Interviewer: The target is ribonuclease VapC from Bacteroidia, with this sequence: MAQGLIIVDSCVFIKAFRKDTQARNDLKNIEGRTAYSIITQLELLIGANTKTKKEAITEIFESYYGIPVNAEISKKAVQIMQTYISGQQVLSVPDCLIAATALVTGFPLLTYNTKDFNFIRGLQLFNQKDNKKK

The starting minibinder is: GSQFDEKFKNAKTKEELLEVFKQAIDEALKDPRKEIAGMSRQDARSEILTAGFEIMEEARKKKVLTKLSKSENEGIILKAANSILEELEKQ

Modelled complex:
């Protein structure tokens, strides 16, 4: 039975590439369900300082489901920023676009920085303990 | 399944490919109105998109989906899912 896709935030990928046990286990537990925002791929490419590292990132993400930033996601990102920037939360442009992607697709977001997202209304945060439920 | 392989191969435009994805997603869901009944719009969209992305990966493995980049196909799936959801909401 197919379960829905899960958008994985940059911090999870970064920790997994640095061999963090929890991050690697989290990615293994959702094998076949991993989606990403193109923003996350860009963030990882910025951190890659060699052509070899950039090629490895591109190859790895070919095995995941990429979600491009379309007009709807772009519009949603603007709405999120307008709603929350005056609330004195710290909301970066990448996080705003990742949140917009999750809201538009309906896919839950796996992140280790839940405080950066949990104030955004309607955004589902993925909880590994809920793998047994719908 | 395999009933869409020839349609994927023969699609020449983004518009044709969009229609093939819509048909394949609809077939994969079997009875879309019953499958997503009672779901929020967000949950229904997630189900439809999941089906579309899985169909894309299967078609890519079979090499019947080669004329556009992976990213272009992913964008078409977003459009197909929106179209399906809108049609379901009109009823």
């Amino acid at each position: 039975m197919a379960q829905g896709l899960i958008i994985v935030d940059s911090c999870v990928f970064i920790k997994a590439f640095r061999k963090d046990t929890q991050a690697r286990n989290d990615l293994k537990n959702i094998e076949g369900r991993t989606a990403y925002s193109i923003i996350t791929q860009l963030e990882l490419l910025i951190g890659a300082n060699t052509k070899t590292k950039k090629e490895a990132i591109t190859e790895i993400f070919e095995s995941y489901y990429g979600i491009p930033v379309n007009a709807e996601i772009s519009k949603k990102a603007v709405q999120i920023m307008q709603t929350y920037i005056s609330g004195q939360q710290v909301l970066s442009v990448p996080d705003c676009l990742i949140a917009a992607t999750a809201l538009v697709t309906g896919f839950p977001l796996l992140t280790y920085n839940t405080k950066d997202f949990n104030f955004i209304r309607g955004l589902q945060l993925f909880n590994q303990k809920d793998n047994k439920k719908k | 399944g395999s009933q869409f392989d020839e349609k994927f191969k023969n699609a020449k435009t983004k518009e044709e490919l969009l229609e093939v994805f819509k048909q394949a997603i609809d077939e994969a869901l079997k009875d879309p109105r019953k499958e997503i009944a009672g779901m929020s719009r967000q949950d229904a969209r997630s189900e439809i998109l999941t089906a579309g992305f899985e169909i894309m990966e299967e078609a890519r493995k079979k090499k019947v989906l080669t004329k556009l980049s992976k990213s272009e196909n992913e964008g078409i799936i977003l459009k197909a899912a929106n179209s399906i959801l809108e049609e379901l909401e009109k009823q």

Designer: Nothing here is a binding measurement; every structure and effect comes from a predictive model.

Interviewer: What happens with R60→Y and L78→Y in the binder?

Designer: The predicted effect is strongly negative. In the starting design, R60 on helix 4 forms a salt bridge with target E62, and L78 on helix 5 rests against target P68. The variant cannot be placed reliably. Losing the charge or adding bulk could be responsible, and the starting design remains the reference.

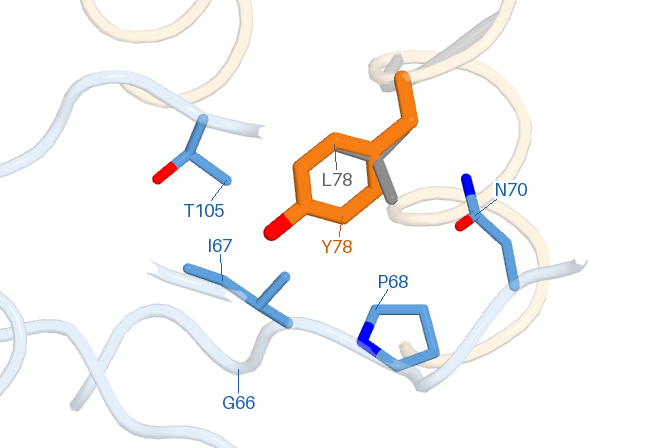
L78→Y overlaid on the earlier pose near target I67, P68 and N70, with the old side chain gray, the new one orange and the target blue. Here and below, any dashes link polar atoms that lie close in one sampled model; some don't hold up in repeat predictions, and the text doesn't count them.

Interviewer: What about E57→M, on helix 4?

Designer: Predicted affinity is much higher. Both side chains lie against target Y65, but methionine probably suits the aromatic face better than a charged carboxylate does. Binder K70 gains hydrogen bonds to target Y36 and the F61 backbone, while binder Q42 trades a hydrogen bond to the target's G122 backbone for one to L103. This becomes the reference.

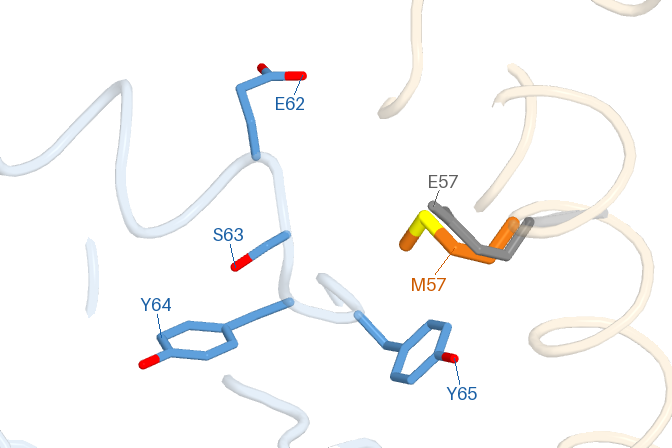
E57→M beside target E62, S63, Y64 and Y65.

Interviewer: And I36→Q with G75→R?

Designer: That step is computed to be unfavorable. Binder position 36, on helix 3, makes no lasting contact either way. On helix 5, arginine leans on target P68, which glycine only grazed, and binder N82 picks up a hydrogen bond to target E72. These gains don't explain the decline, and both mutations are dropped.

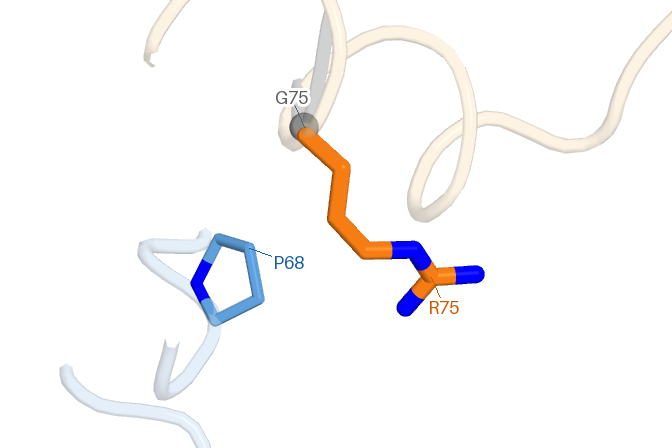
G75→R beside target P68.

Interviewer: How do P32→Y and K70→R fare together?

Designer: Predicted affinity is much lower, so neither is kept. The loop tyrosine reaches target M1. On helix 5, K70 donates hydrogen bonds to target Y36 and the backbones of F61 and Y64. Arginine keeps the backbone bonds and adds a salt bridge with target E62, but loses Y36. Binder Q42 also loses its bond to target L103.

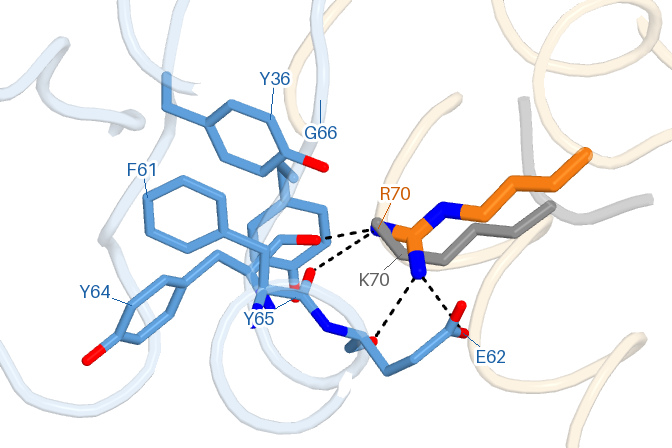
K70→R among target Y36, F61, E62 and Y64.

Interviewer: What does K70→R do alone?

Designer: Its predicted effect is also strongly negative, and the model finds no dependable binding arrangement. So this mutation is damaging without the tyrosine. I infer that lysine's compact ammonium group fits among the target's oxygen atoms in a way that arginine's broad, flat head cannot. K70 stays.

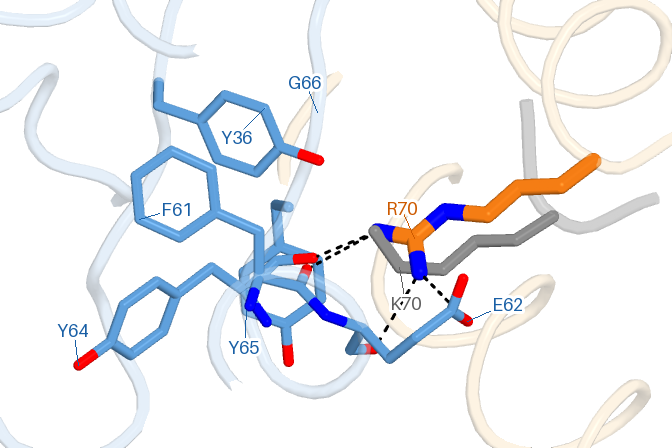
K70→R alone, with target Y36, F61, E62 and Y64.

Interviewer: And Q42→E, on helix 4?

Designer: It is computed to be highly unfavorable. Glutamine hydrogen-bonds to target Q124 and the L103 backbone and lies against G106. Glutamate only skims L103, T105 and G106. The shapes are similar, but glutamate swaps a hydrogen-bond donor for a negative charge, which would be a poor partner for a backbone carbonyl. We keep Q42.

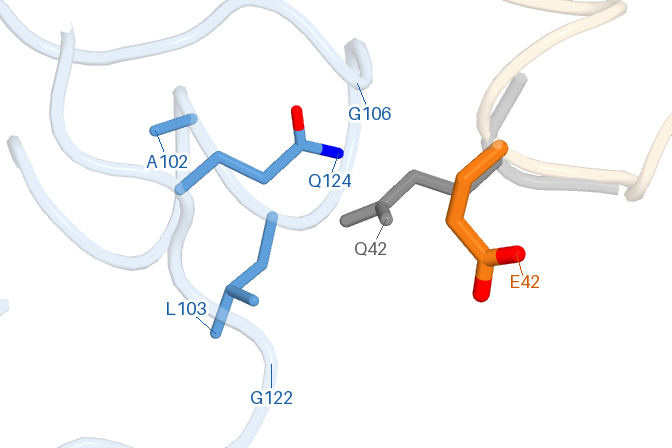
Q42→E near target L103, G106 and Q124.

Interviewer: What comes of T50→L with F53→L?

Designer: Predicted affinity falls sharply, and the variant's placement is uncertain. Both positions are on helix 4, where T50 touches target L5 and F53 fills a hydrophobic patch of target L5, Y65 and F107. Leucine may crowd the first site or underfill the second. The reference is unchanged.

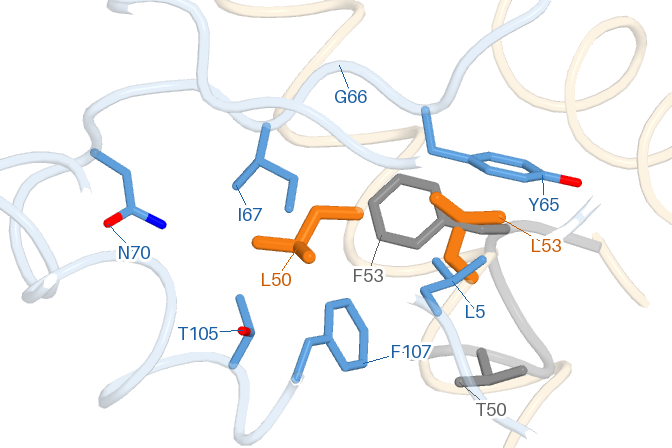
T50→L and F53→L near target L5, Y65 and F107.

Interviewer: How about L78→M?

Designer: The predicted effect is positive. Leucine touches target I67, P68 and N70, while methionine keeps I67 and P68. No new partner explains the gain, though a slim, flexible chain may settle more comfortably there. M78 joins M57 in the reference.

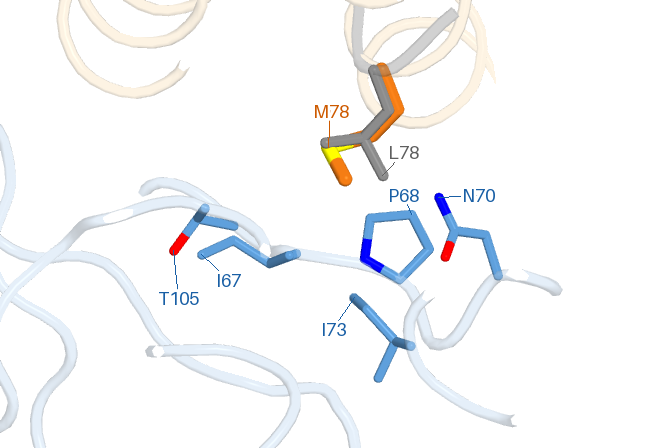
L78→M beside target I67, P68 and N70.

Interviewer: And S46→A, on helix 4?

Designer: It is computed to be about neutral. The hydrogen bond to target T105 runs backbone to backbone, so alanine keeps it, along with the contacts to target G106 and F107. The hydroxyl appears dispensable, but with no gain the reference retains serine.

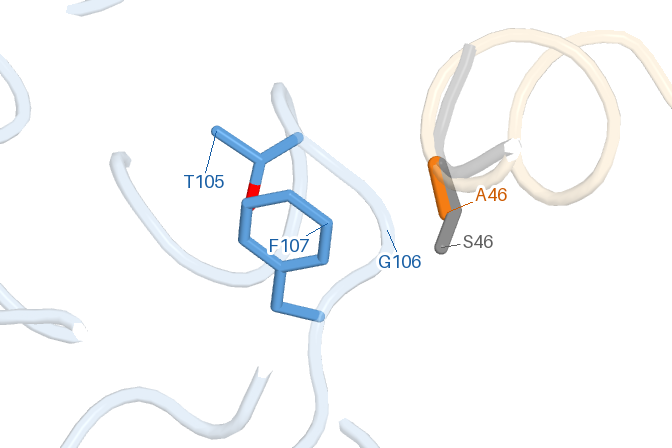
S46→A against target T105, G106 and F107.

Interviewer: What do R45→K and E54→H do?

Designer: Predicted affinity is higher. Both are on helix 4. Lysine preserves the salt bridge with target E72 and the contact with V104, though it gives up arginine's hydrogen bond to the V104 backbone. Histidine hydrogen-bonds to target Y65, which glutamate hardly reached, and binder N82 bonds to target E72. The credit can't be divided between the mutations, and both enter the reference.

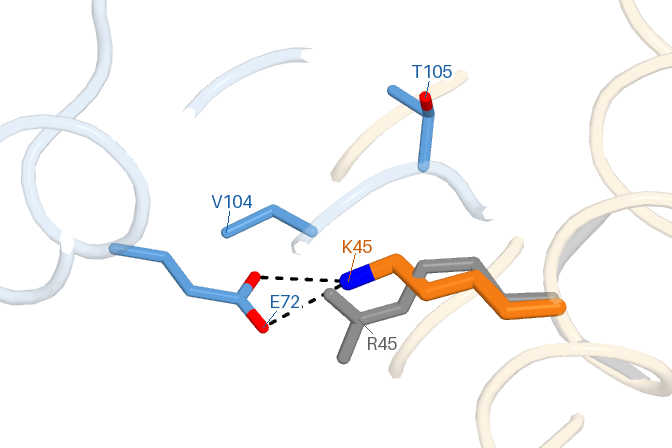
R45→K near target E72, V104 and T105.

Interviewer: What about P32→E, in the binder's loop?

Designer: Predicted affinity is essentially unchanged. Proline now touches target M1, and glutamate does too, suggesting that this contact at the end of the target chain is undemanding. Binder F53 loses touch with target F107 at no evident cost. Proline stays.

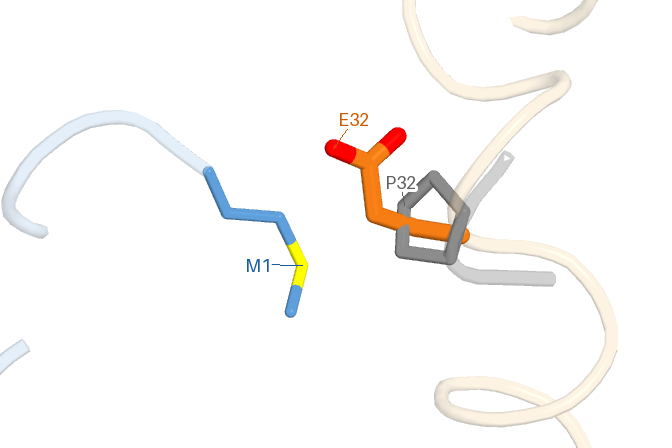
P32→E beside target M1.

Interviewer: And I36→L together with S46→A?

Designer: The predicted effect is negligible, so neither is adopted. Leucine draws back from target M1, as does binder P32, while alanine preserves serine's contacts. Binder K45 gains a hydrogen bond to the target's V104 backbone, and binder T50 meets target G4. Contacts can evidently shuffle without a net benefit.

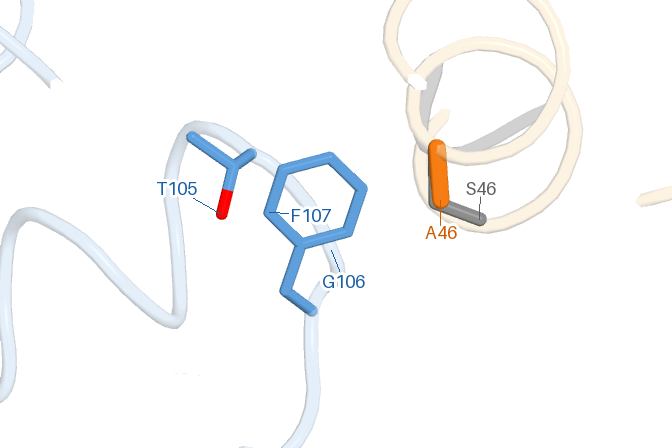
S46→A with target T105, G106 and F107.

Interviewer: What happens with F53→I?

Designer: It is computed to be very unfavorable. Isoleucine still touches target L5, Y65 and F107, and binder T50 and H54 even gain contacts near the target's N-terminus. The partners alone don't explain the loss. A smaller, branched side chain probably cannot match the ring's broad surface, which would also fit the earlier step containing F53→L. Phenylalanine remains.

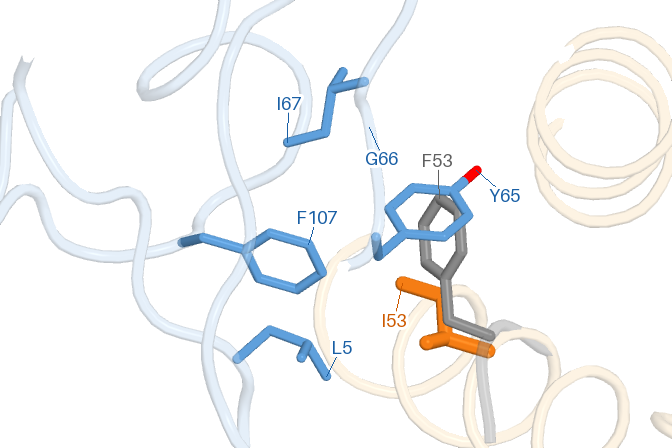
F53→I among target L5, Y65 and F107.

Interviewer: How does Q42→V with K45→A turn out?

Designer: Predicted affinity is far lower, with no trustworthy complex to inspect. Valine cannot make glutamine's hydrogen bond to the target's L103 backbone, and alanine cannot form lysine's salt bridge with target E72. Either loss could matter, and the pair is discarded.

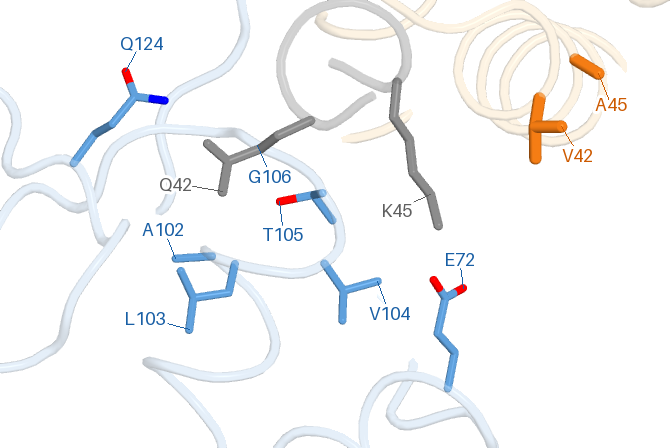
Q42→V and K45→A overlaid on the earlier pose near target E72, L103, V104 and G106.

Interviewer: And K63→G?

Designer: The predicted effect is roughly neutral. This binder loop position has no persistent contact with the target as either residue. Binder F53 again slips off target F107 without an apparent penalty. The reference keeps lysine.

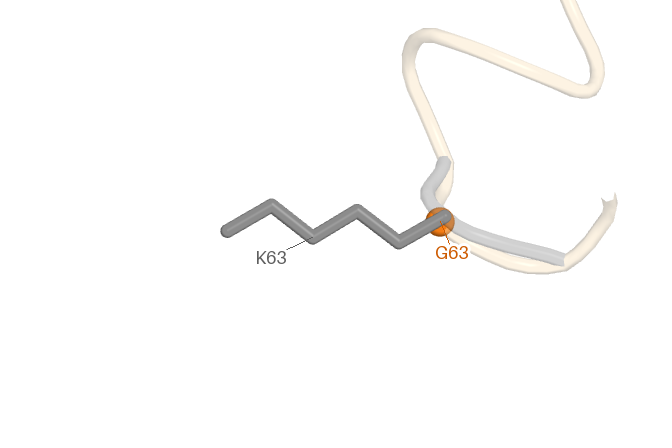
K63→G, with no target residue close enough to draw.

Interviewer: What does M57→I do?

Designer: Predicted affinity is lower. Isoleucine still meets target Y65. Binder F53 loses target F107, but that also happens in neutral steps, so it is a weak explanation. Since methionine outperforms both glutamate and isoleucine in the predictions, the site seems to prefer a chain that is nonpolar, long and unbranched. M57 stays.

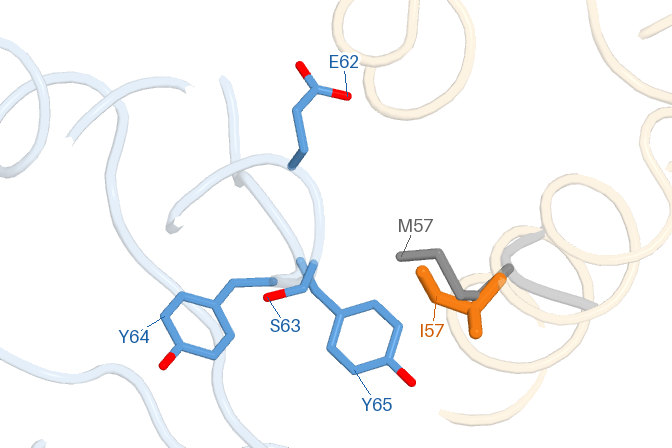
M57→I beside target S63, Y64 and Y65.

Interviewer: What about R60→G with E74→R?

Designer: The pair is computed to be unfavorable and is not kept. Glycine gives up the salt bridge with target E62, which binder K70 takes over. On helix 5, R74 retains glutamate's hydrogen bond to the target's G66 backbone and reaches Y36 and P68, while K70 loses its bonds to target Y36 and F61. Arginine may be displacing that lysine, though glycine could also loosen helix 4.

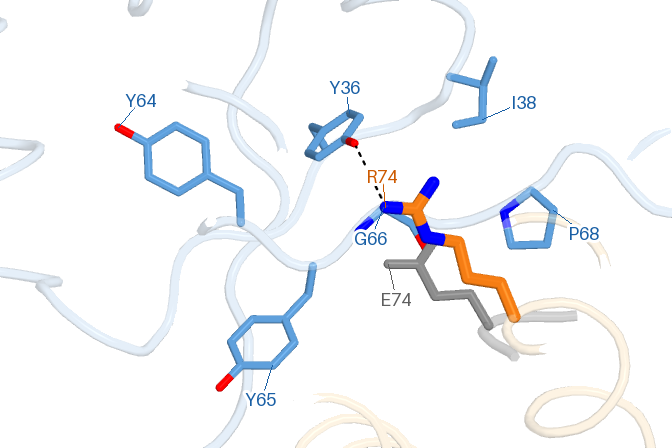
E74→R near target Y36, G66 and P68.

Interviewer: And K34→E with S46→A?

Designer: Predicted affinity stays about level. Binder position 34, on helix 3, doesn't engage the target with either charge, and alanine again reproduces serine's contacts with target T105, G106 and F107. The reference stands.

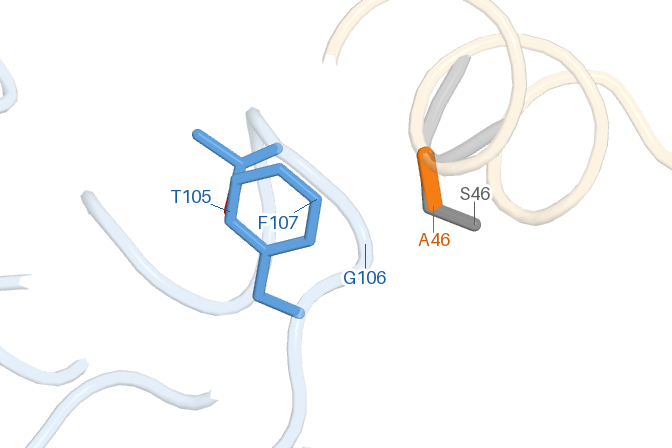
S46→A next to target T105, G106 and F107.

Interviewer: What comes of E35→D with K45→A?

Designer: The predicted effect is strongly negative, and the binder's position is unresolved. E35, on helix 3, only brushes target M1, whereas K45 pairs with target E72 and lies against V104. Both steps containing K45→A fare very poorly, which points to the lysine, although that mutation is never tested alone. Neither change is kept.

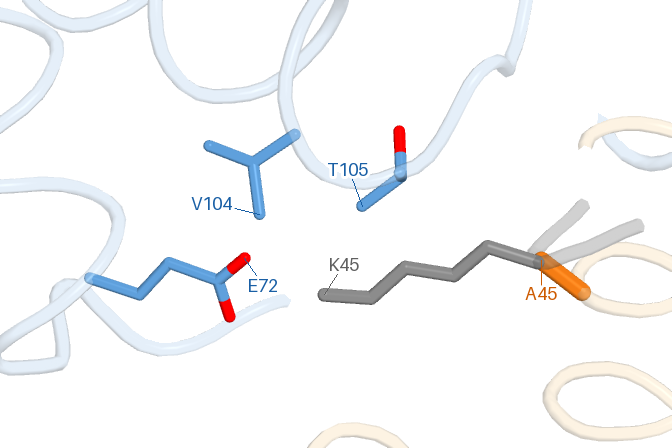
K45→A overlaid on the earlier pose near target E72, V104 and T105.

Interviewer: Which design comes out best overall?

Designer: The one carrying R45→K, E54→H, E57→M and L78→M. Its predicted affinity is much higher than the starting design's, and its interface is modelled with confidence. Its sequence is: GSQFDEKFKNAKTKEELLEVFKQAIDEALKDPRKEIAGMSRQDAKSEILTAGFHIMMEARKKKVLTKLSKSENEGIIMKAANSILEELEKQ

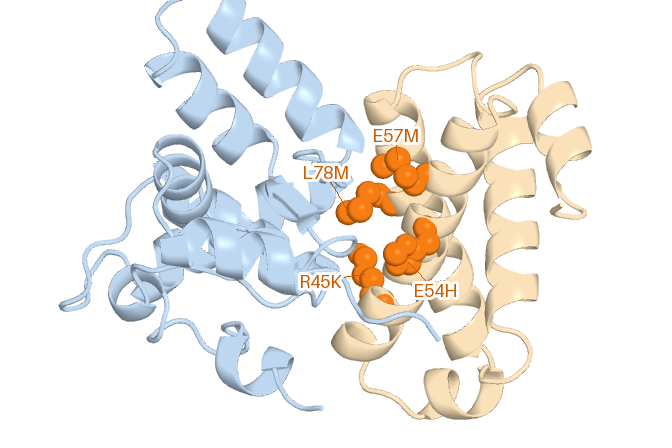
The whole final complex, with the target pale blue, the binder pale orange and the side chains that differ from the start as orange spheres.

Interviewer: So what does this target want from a binder?

Designer: The predictions favor an interface carried by helices 4 and 5, with a nonpolar center. That means an aromatic ring at binder position 53 against target L5 and Y65, methionine at 57 against Y65, and methionine at 78 against I67 and P68. Binder L49 also covers target T105 and F107, though it is never varied.

Around that center, they favor specific polar groups: glutamine at 42 for the target's L103 backbone, and lysine at 70 for Y36 and the F61 and Y64 backbones. A positive charge at 45 facing target E72, histidine at 54 bonding to Y65, R60 facing E62, and E74 bonding to the G66 backbone look worth keeping, although that evidence comes from paired mutations. Position 46 accepts serine or alanine, and 32, 34 and 63 tolerate the neutral-scoring replacements described.

The predictions argue against isoleucine at 53 or 57, glutamate at 42 or 57, arginine at 70, and probably alanine at 45. Even a substitution that preserves charge or contact partners can lower predicted affinity sharply, so shape matters along with chemistry.